Editing a nanobody against bacterial nitrogen regulatory protein P-II

The starting design is a nanobody modelled against a helix and the adjoining loop of P-II, a bacterial regulator of nitrogen metabolism.

Target sequence: MKKLEIIIKPEKLEDLKMILDECKANGIMITNIMGYGNQKGYKQVYRGAEYNVNLLPKVKVETVVDNPIAETIVTKVVNEINTGNYGDGKIFIYDLEDAVRIRTGERGTEAL

Starting nanobody: QVQLVESGGGLVQAGGSLRLSCAASESLSSFNMLGWFRQAPGPEREFVATIFVETGATYYRNSVKGRFTISRDNAKNTVYLQMNNMKPEDTAVYYCAAKRKDSTSRTGRYQYWGQGTQVTVSS

Co-folded model of the target and the binder:
């Protein structure tokens, strides 16, 4: 059982939602975030001076799925979301120890 | 204009090996990624392997990891799929595919496809 944390450009969110729907991913969480790091930013010119803008908007999408579904999602995202340009994003993949459905107490994949 | 031509398909016994080649009509450096897909009887092509041209990073379908290896020869504009320890379920038409940087598709799907080469694994 895997948790996928998928960080992408905002304009790719609809494409990602289509992939997740095709894979029948159960429930997703979407968060607007700001990315900062060594990725290429852009320069802003103000009164003749150049400034680097290194804080860029991103979208974080989280979902928990069975291992076969996780592999399918990762493969589709790597093949379909990338543009080949800087800032395409990252996928963080976590082994999930357990999941619990609060309403029923079901555990593991039954809780998804 | 881009042409991808697969070769190396054929009949192989279970447990055997086969090497597919995909010759591109232009330099591999003009692409972001090249990969292999396959289609058994049924509606959909399935992903097999891909290689990022710039970094050489590779990705594999889980069921072929450790058995298949994608590689490239930039001087020959060719991508390879070495298939070892083959199984009857590997029987399919194998397609080479490629995509450029900054694809205009919202999904960034592969734009260029070969004609396919048949691979048959006998039991």
């Amino acid at each position: 059982m895997k948790k996928l944390e998928i960080i992408i450009k905002p304009e790719k969110l609809e494409d990602l939602k289509m992939i997740l729907d095709e894979c029948k991913a159960n429930g997703i969480m979407i968060t607007n975030i700001m990315g900062y790091g060594n990725q290429k930013g852009y320069k802003q010119v103000y009164r003749g001076a150049e400034y680097n803008v290194n804080l860029l908007p991103k979208v974080k999408v989280e979902t928990v799925v069975d291992n076969p579904i996780a592999e399918t999602i990762v493969t589709k995202v790597v093949n379909e979301i990338n543009t080949g340009n800087y800032g395409d994003g990252k996928i963080f993949i976590y082994d999930l120890e357990d999941a619990v459905r609060i309403r029923t107490g079901e555990r593991g994949t039954e809780a998804l | 204009q881009v042409q991808l031509v697969e070769s190396g398909g054929g009949l192989v016994q279970a447990g055997g090996s086969l090497r597919l080649s995909c010759a591109a009509s232009e330099s591999l450096s003009s692409f972001n990624m090249l990969g292999w897909f396959r289609q058994a009887p049924g509606p959909e092509r399935e992903f097999v392997a891909t290689i990022f041209v710039e970094t050489g990073a590779t990705y594999y379908r889980n069921s072929v990891k450790g058995r298949f290896t994608i590689s490239r020869d930039n001087a020959k504009n060719t991508v390879y799929l070495q298939m070892n320890n083959m199984k009857p379920e590997d029987t399919a038409v194998y397609y080479c595919a490629a995509k450029r940087k900054d694809s205009t598709s919202r999904t960034g799907r592969y734009q260029y496809w070969g004609q396919g080469t048949q691979v048959t694994v006998s039991s």

All structures and outcomes here are computed, not measured. Numbering is sequential along each chain and follows no antibody scheme. Every edit is to the binder, and target residues are marked as such.

Along the helix, Phe52 and Tyr59 of CDR2 rest on target Val78, while Met33, Phe47, Lys99 and Tyr110 surround target Asn79. CDR3 meets target Glu80 through Gly108 and Arg109. Asn32 of CDR1, with Lys101 and Asp102 of CDR3, contacts the target's Asn82 to Gly84 loop. This design is the current lead.

Variant 1 combines Asn32Tyr, Phe52Leu and Ser105Gly. Asn32 hydrogen-bonds to target Asn82, Phe52 covers target Val78, and Ser105 grazes target Lys12. The variant is predicted to bind far worse. It has no reliable pose, so contacts cannot identify the cause.

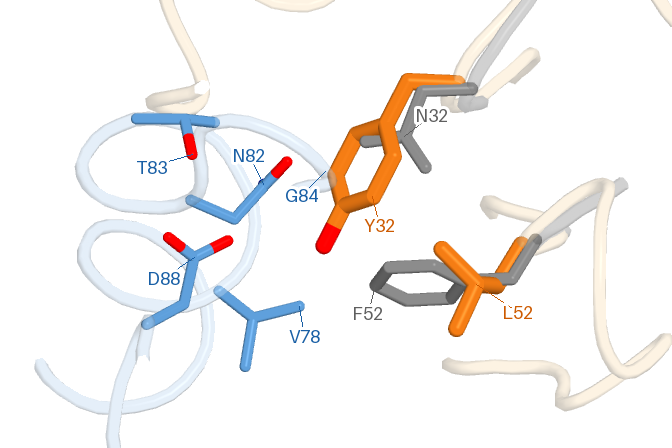
Asn32Tyr and Phe52Leu are overlaid on the lead's pose near target Val78 and Asn82, with old side chains gray, new ones orange and target residues blue. Only one of the repeated predictions is pictured each time, with dashes for its possible hydrogen bonds; the discussion ignores those that don't recur across predictions.

Variant 2 pairs Asn32Tyr with Met33Phe, replacing contacts to target Asn82 and Asn79. Predicted binding is again far worse, and the placement is uncertain. Two adjacent rings may crowd this site.

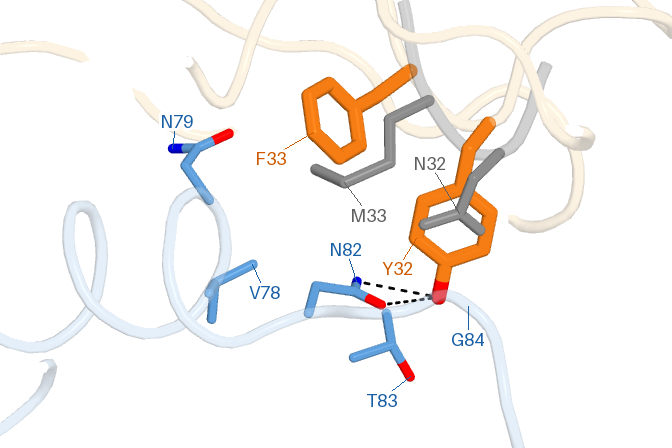
Asn32Tyr and Met33Phe appear with target Asn79 and Asn82.

Variant 3 makes Ser105Gly, Arg106Leu and Gly108Ser. Ser105 and Arg106 only skim the target, while the Gly108 backbone hydrogen-bonds to that of target Glu80. It is predicted to bind about the same and is not kept. Leu106 meets target Glu11 and Lys12, and Ser108 bonds to the target Glu80 backbone, without net benefit.

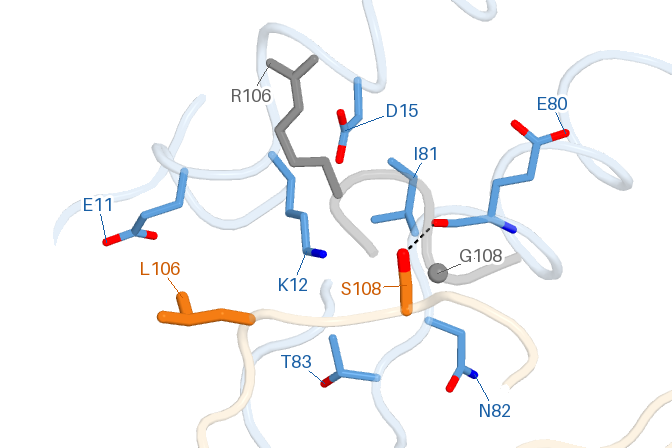
Gly108Ser and Arg106Leu appear with target Glu11, Lys12 and Glu80.

Variant 4 carries Tyr59Ile and Thr107Met. Tyr59 lies on target Val78, and Thr107 brushes target Asp15 and Glu80. Predicted binding is essentially unchanged. Ile59 keeps its hydrophobic contact and Met107 settles against target Asp15, Ile19 and Glu80, but neither edit is retained.

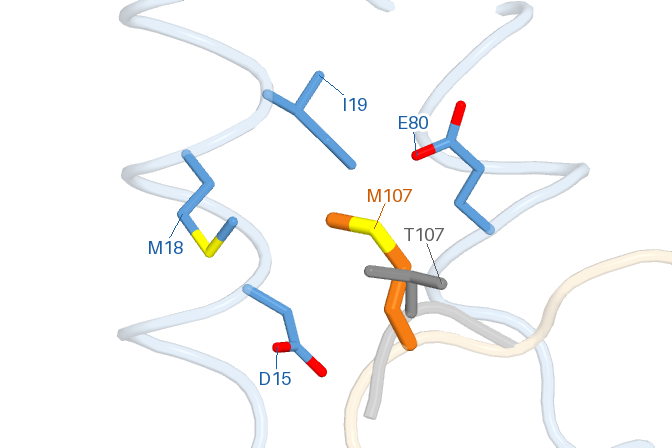
Thr107Met is shown with target Asp15, Ile19 and Glu80.

Variant 5 introduces Lys99Tyr, Thr107Asn and Tyr110Leu. Thr107 is peripheral, whereas Lys99 and Tyr110 both hydrogen-bond to target Asn79. It is predicted to bind far worse, with no dependable pose. Losing those bonds is a plausible cause.

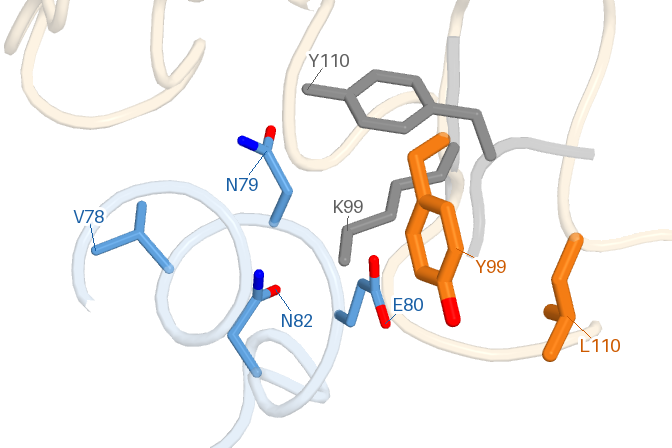
Lys99Tyr and Tyr110Leu are overlaid on the lead's pose near target Asn79.

Variant 6 is Arg106Leu alone, where the arginine lightly touches target Lys12, Asp15 and Glu80. It is predicted to bind about as well, so the lead stands. Leucine also makes little contact, suggesting that the positive charge contributes little.

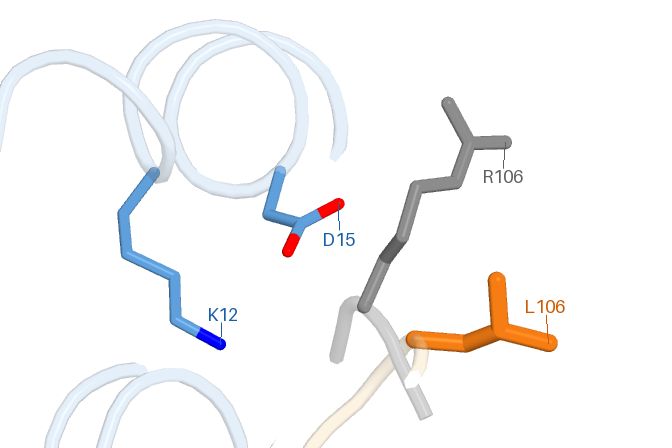
Arg106Leu is shown with target Lys12 and Asp15.

Variant 7, Asn32His, replaces the hydrogen-bond partner of target Asn82. Predicted binding stays level, and the edit is dropped. Histidine preserves the bond and leans on target Gly84, apparently serving as an equivalent polar partner.

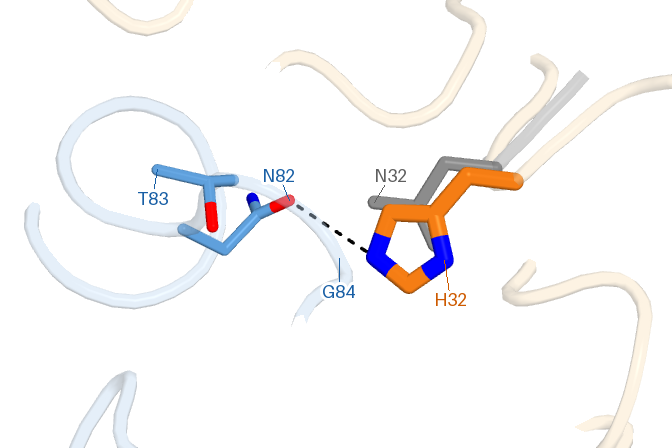
Asn32His appears beside target Asn82, Thr83 and Gly84.

Variant 8 combines Asn32Asp, Phe52Met and Ser103Val, at residues touching target Asn82, Val78 and, faintly, Thr83. It is predicted to bind far worse and cannot be placed confidently. A negative charge near the loop's backbone carbonyls could be costly, though that edit is not isolated.

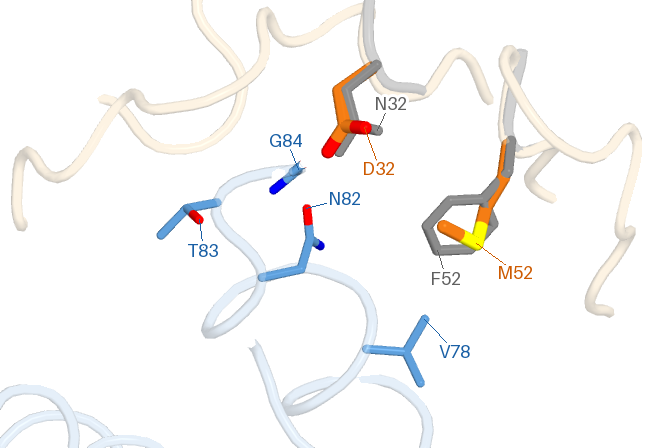
Phe52Met and Asn32Asp are overlaid on the lead's pose near target Val78 and Asn82.

Variant 9 makes Ser105Thr and Arg106Asn, both at residues grazing target Lys12. Predicted binding is similar, leaving the lead in place. Thr105 has no consistent contact and Asn106 stays peripheral, which may explain the indifference.

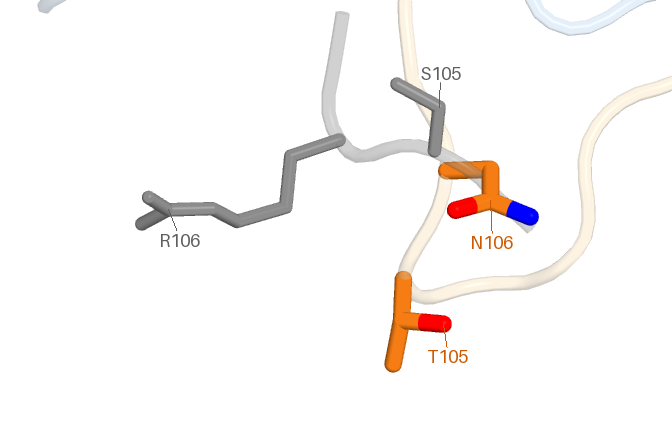
Arg106Asn and Ser105Thr are shown with the earlier binder overlaid on the variant's pose.

Variant 10 carries Thr50Gln, Lys99Thr and Arg106Glu. Thr50 just reaches target Asn79, Lys99 bonds to that residue's backbone, and Arg106 lies near target Asp15 and Glu80. It is predicted to bind far worse, without a settled pose. Threonine may be too short to replace lysine, and glutamate may repel the nearby acids.

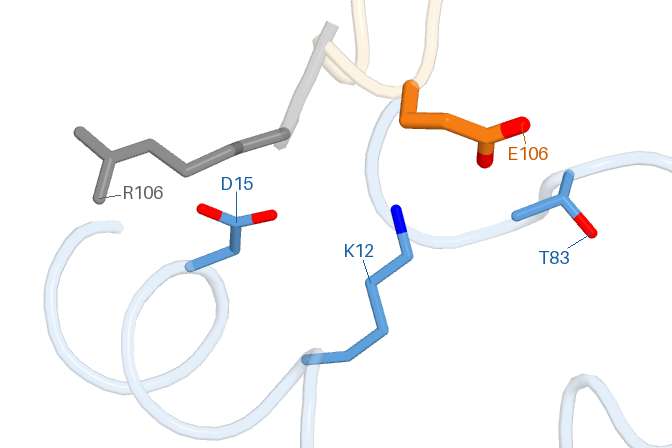
Arg106Glu is overlaid on the lead's pose near target Lys12 and Asp15.

Variant 11 pairs Phe52Leu with Ser105Gly, changing the ring on target Val78 and the serine near target Lys12. It is predicted to bind better and becomes the current lead. The Gly105 backbone hydrogen-bonds to target Lys12, Leu52 makes only light contact, and Met33 gains target Val78 and Asn82. Smaller side chains may let the loops seat more closely. Variant 1 differs only by Asn32Tyr, so that edit is harmful in this background.

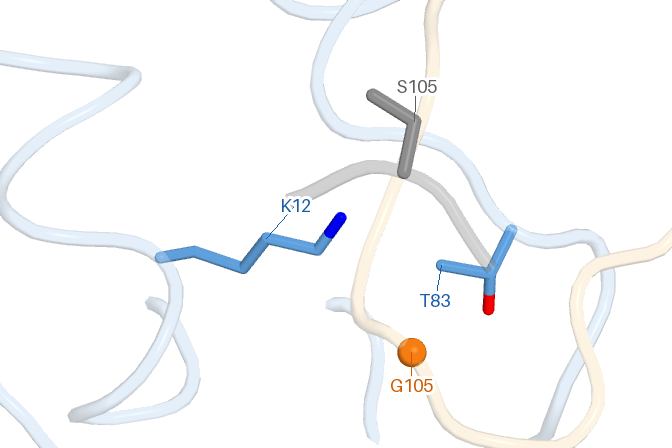
Ser105Gly appears near target Lys12 and Thr83, with the earlier binder overlaid on the variant's pose.

Variant 12 adds Thr50Leu, where threonine scarcely reaches target Asn79. This variant is predicted to bind better and takes over as lead. Leucine presses against that asparagine, probably filling space beside the helix well enough to outweigh contacts lost by Met33, Phe47 and Lys99.

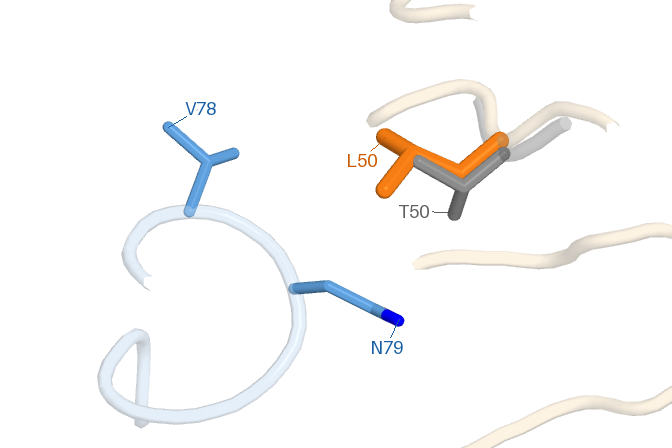
Thr50Leu is shown with target Val78 and Asn79.

Variant 13 makes Met33Tyr and Gly105Ser. Met33 rests on target Asn82, and Gly105 bonds to target Lys12. Predicted binding is far worse, with no trustworthy pose. As in variant 2, a ring at position 33 may be too bulky, although losing glycine could also matter.

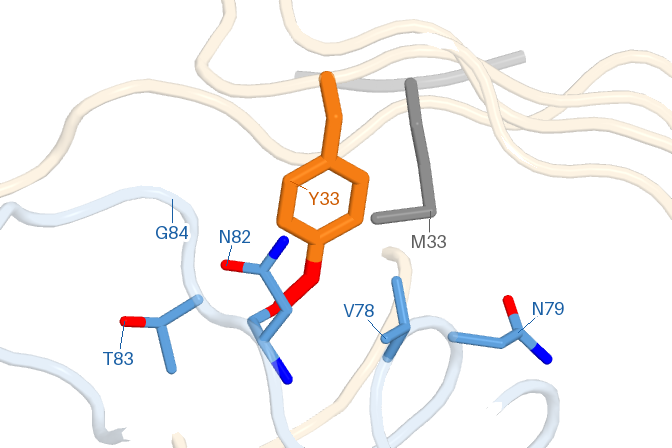
Met33Tyr appears with target Val78, Asn79 and Asn82.

Variant 14 combines Leu50Thr, Lys101Pro and Gly105Ser, at residues contacting target Asn79, Gly84 and Lys12, respectively. It is predicted to bind far worse. All three contacts fade or vanish. Undoing Thr50Leu probably contributes, and proline may also constrain CDR3.

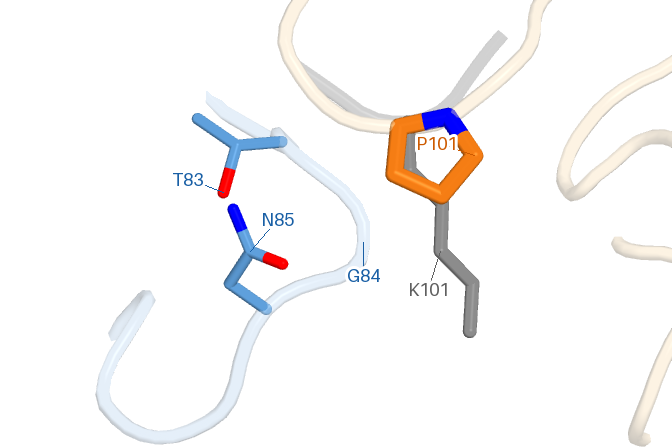
Lys101Pro is shown with target Thr83, Gly84 and Asn85.

Variant 15 introduces Asn32Lys and Gly105Leu at residues that hydrogen-bond to target Asn82 and Lys12. Binding is predicted to be far worse, and the pose is unresolved. Either larger side chain could obstruct a close approach.

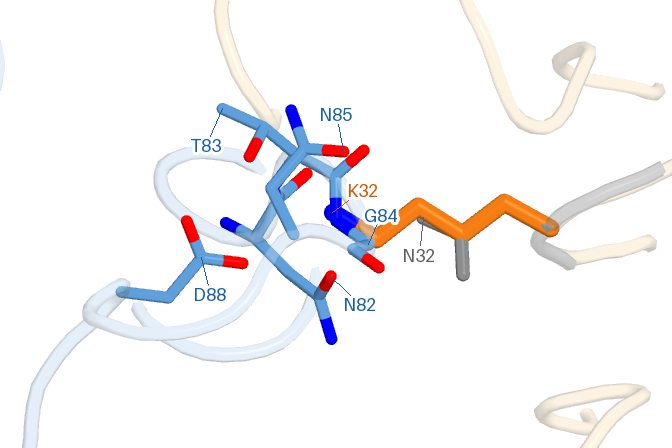
Asn32Lys is overlaid on the lead's pose near target Asn82 and Gly84.

Variant 16 carries Asn32Tyr, Arg106Leu and Gly108Ser. In the current lead, Asn32 bonds to target Asn82, the Arg106 backbone bonds to target Lys12, and Gly108 makes only glancing contact. The variant is predicted to bind better, and all three edits are kept. Tyr32 lies along target Asn82 to Gly84, bonding to the backbone of that asparagine. Leu106 keeps the backbone bond and rests on target Glu11, while Ser108 hydrogen-bonds to target Lys12 and the target Glu80 backbone. Asp102 loses its backbone bond to target Thr83, and Gly105 switches to target Lys9, Thr83 and Asn85. These edits were harmful or neutral in variants 1 and 3, so their value probably depends on one another or on the remodelled CDR2.

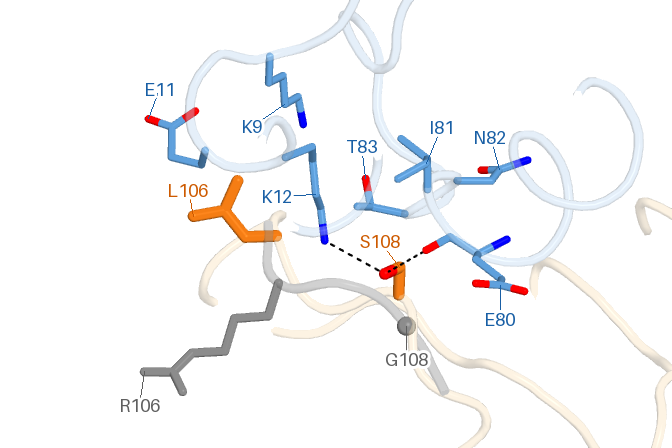
Gly108Ser and Arg106Leu are shown with target Glu11, Lys12, Glu80 and Thr83.

Variant 17 makes Leu50Thr, Gly105Ser and Ser108Gly. Leu50 now covers target Val78 and Asn79, Gly105 bonds to the target's loops, and Ser108 bridges target Lys12 and Glu80. It is predicted to bind far worse. No reliable pose emerges, plausibly because packing and hydrogen bonds are removed together.

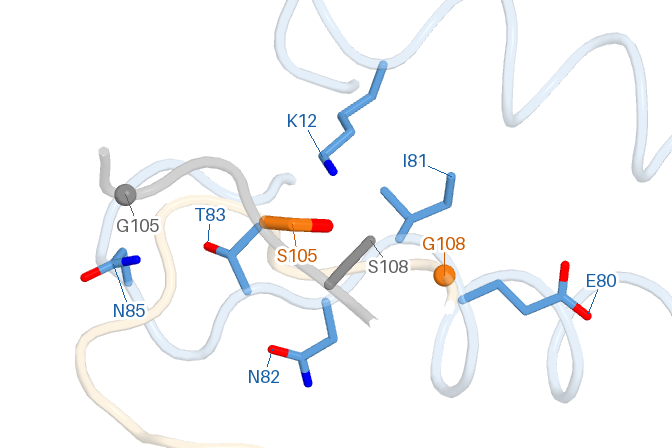
Ser108Gly and Gly105Ser are overlaid on the lead's pose near target Lys12, Glu80 and Asn85.

Variant 18 combines Leu50Thr, Leu52Phe and Ser108Gly, changing the same helix contact and bridge, plus a leucine that grazes target Val78 and Asn82. Predicted binding is far worse. The pose shifts, and although Phe52 regains target Val78, Thr50 and Gly108 hardly engage, Tyr32 loses its hydrogen bond, and Met33 loses its packing. This suggests that CDR1's fit depends on the other loops.

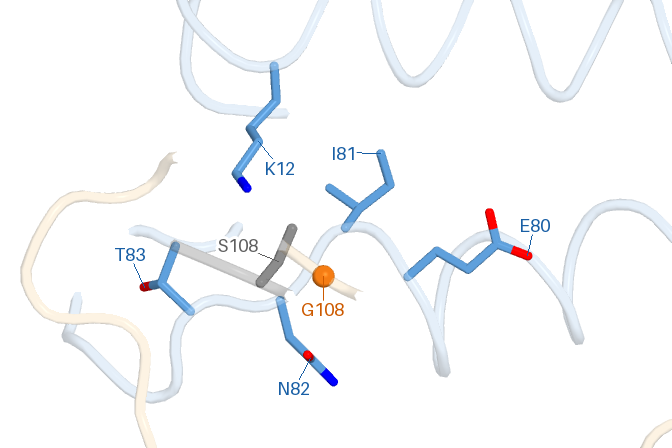
Ser108Gly appears with target Lys12, Glu80 and Thr83.

Variant 19 introduces Tyr32Asn, Lys99Arg and Tyr110Phe. Tyr32 lines the target loop, and Lys99 and Tyr110 hydrogen-bond to target Asn79. It is predicted to bind far worse, with uncertain placement. Phenylalanine lacks the hydroxyl and arginine has a different donor geometry, but the cause cannot be separated from the loss of Tyr32.

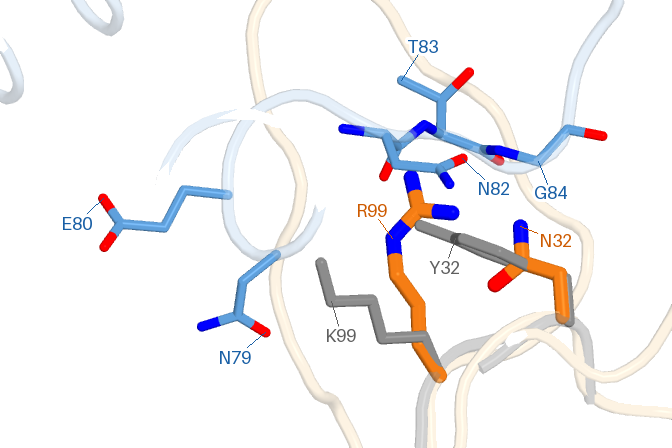
Tyr32Asn and Lys99Arg are overlaid on the lead's pose near target Asn79 and Asn82.

The best design overall is variant 16, carrying Asn32Tyr, Thr50Leu, Phe52Leu, Ser105Gly, Arg106Leu and Gly108Ser. It is predicted to bind far better than the start, with a confidently modelled interface.

Final nanobody: QVQLVESGGGLVQAGGSLRLSCAASESLSSFYMLGWFRQAPGPEREFVALILVETGATYYRNSVKGRFTISRDNAKNTVYLQMNNMKPEDTAVYYCAAKRKDSTGLTSRYQYWGQGTQVTVSS

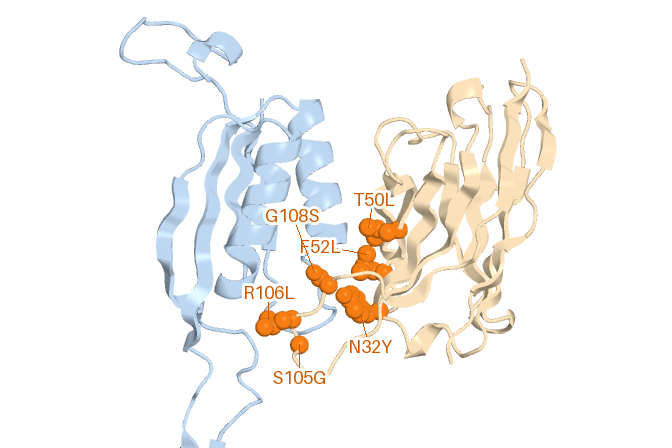
The final complex shows the target in pale blue and the binder in pale orange, with side chains that differ from the start as orange spheres.

The predictions favor a binder that surrounds target Val78 and Asn79 with nonpolar side chains while supplying hydrogen bonds to the asparagine. Leu50 is the only improvement shown by a single edit, and it sits with Met33, Phe47 and Tyr59 along the helix. Lys99 and Tyr110 supply the bonds, and every variant altering them fares far worse, though always alongside other edits. Framework Asn62 and Lys65 add polar contacts, including a salt bridge from Lys65 to target Glu71.

Near target Lys12 and the target's Asn82 to Asn85 loop, the predictions favor glycine at binder position 105 and a small hydroxyl at 108, in combination with Leu52, Leu106 and Tyr32. That tyrosine suits the loop only with supporting edits, while positions 59, 106 and 107 appear more tolerant. On the evidence of combined edits, the changes to avoid are a charge at 32, an aromatic ring at 33, proline at 101, and loss of the hydrogen-bond donors at 99 and 110.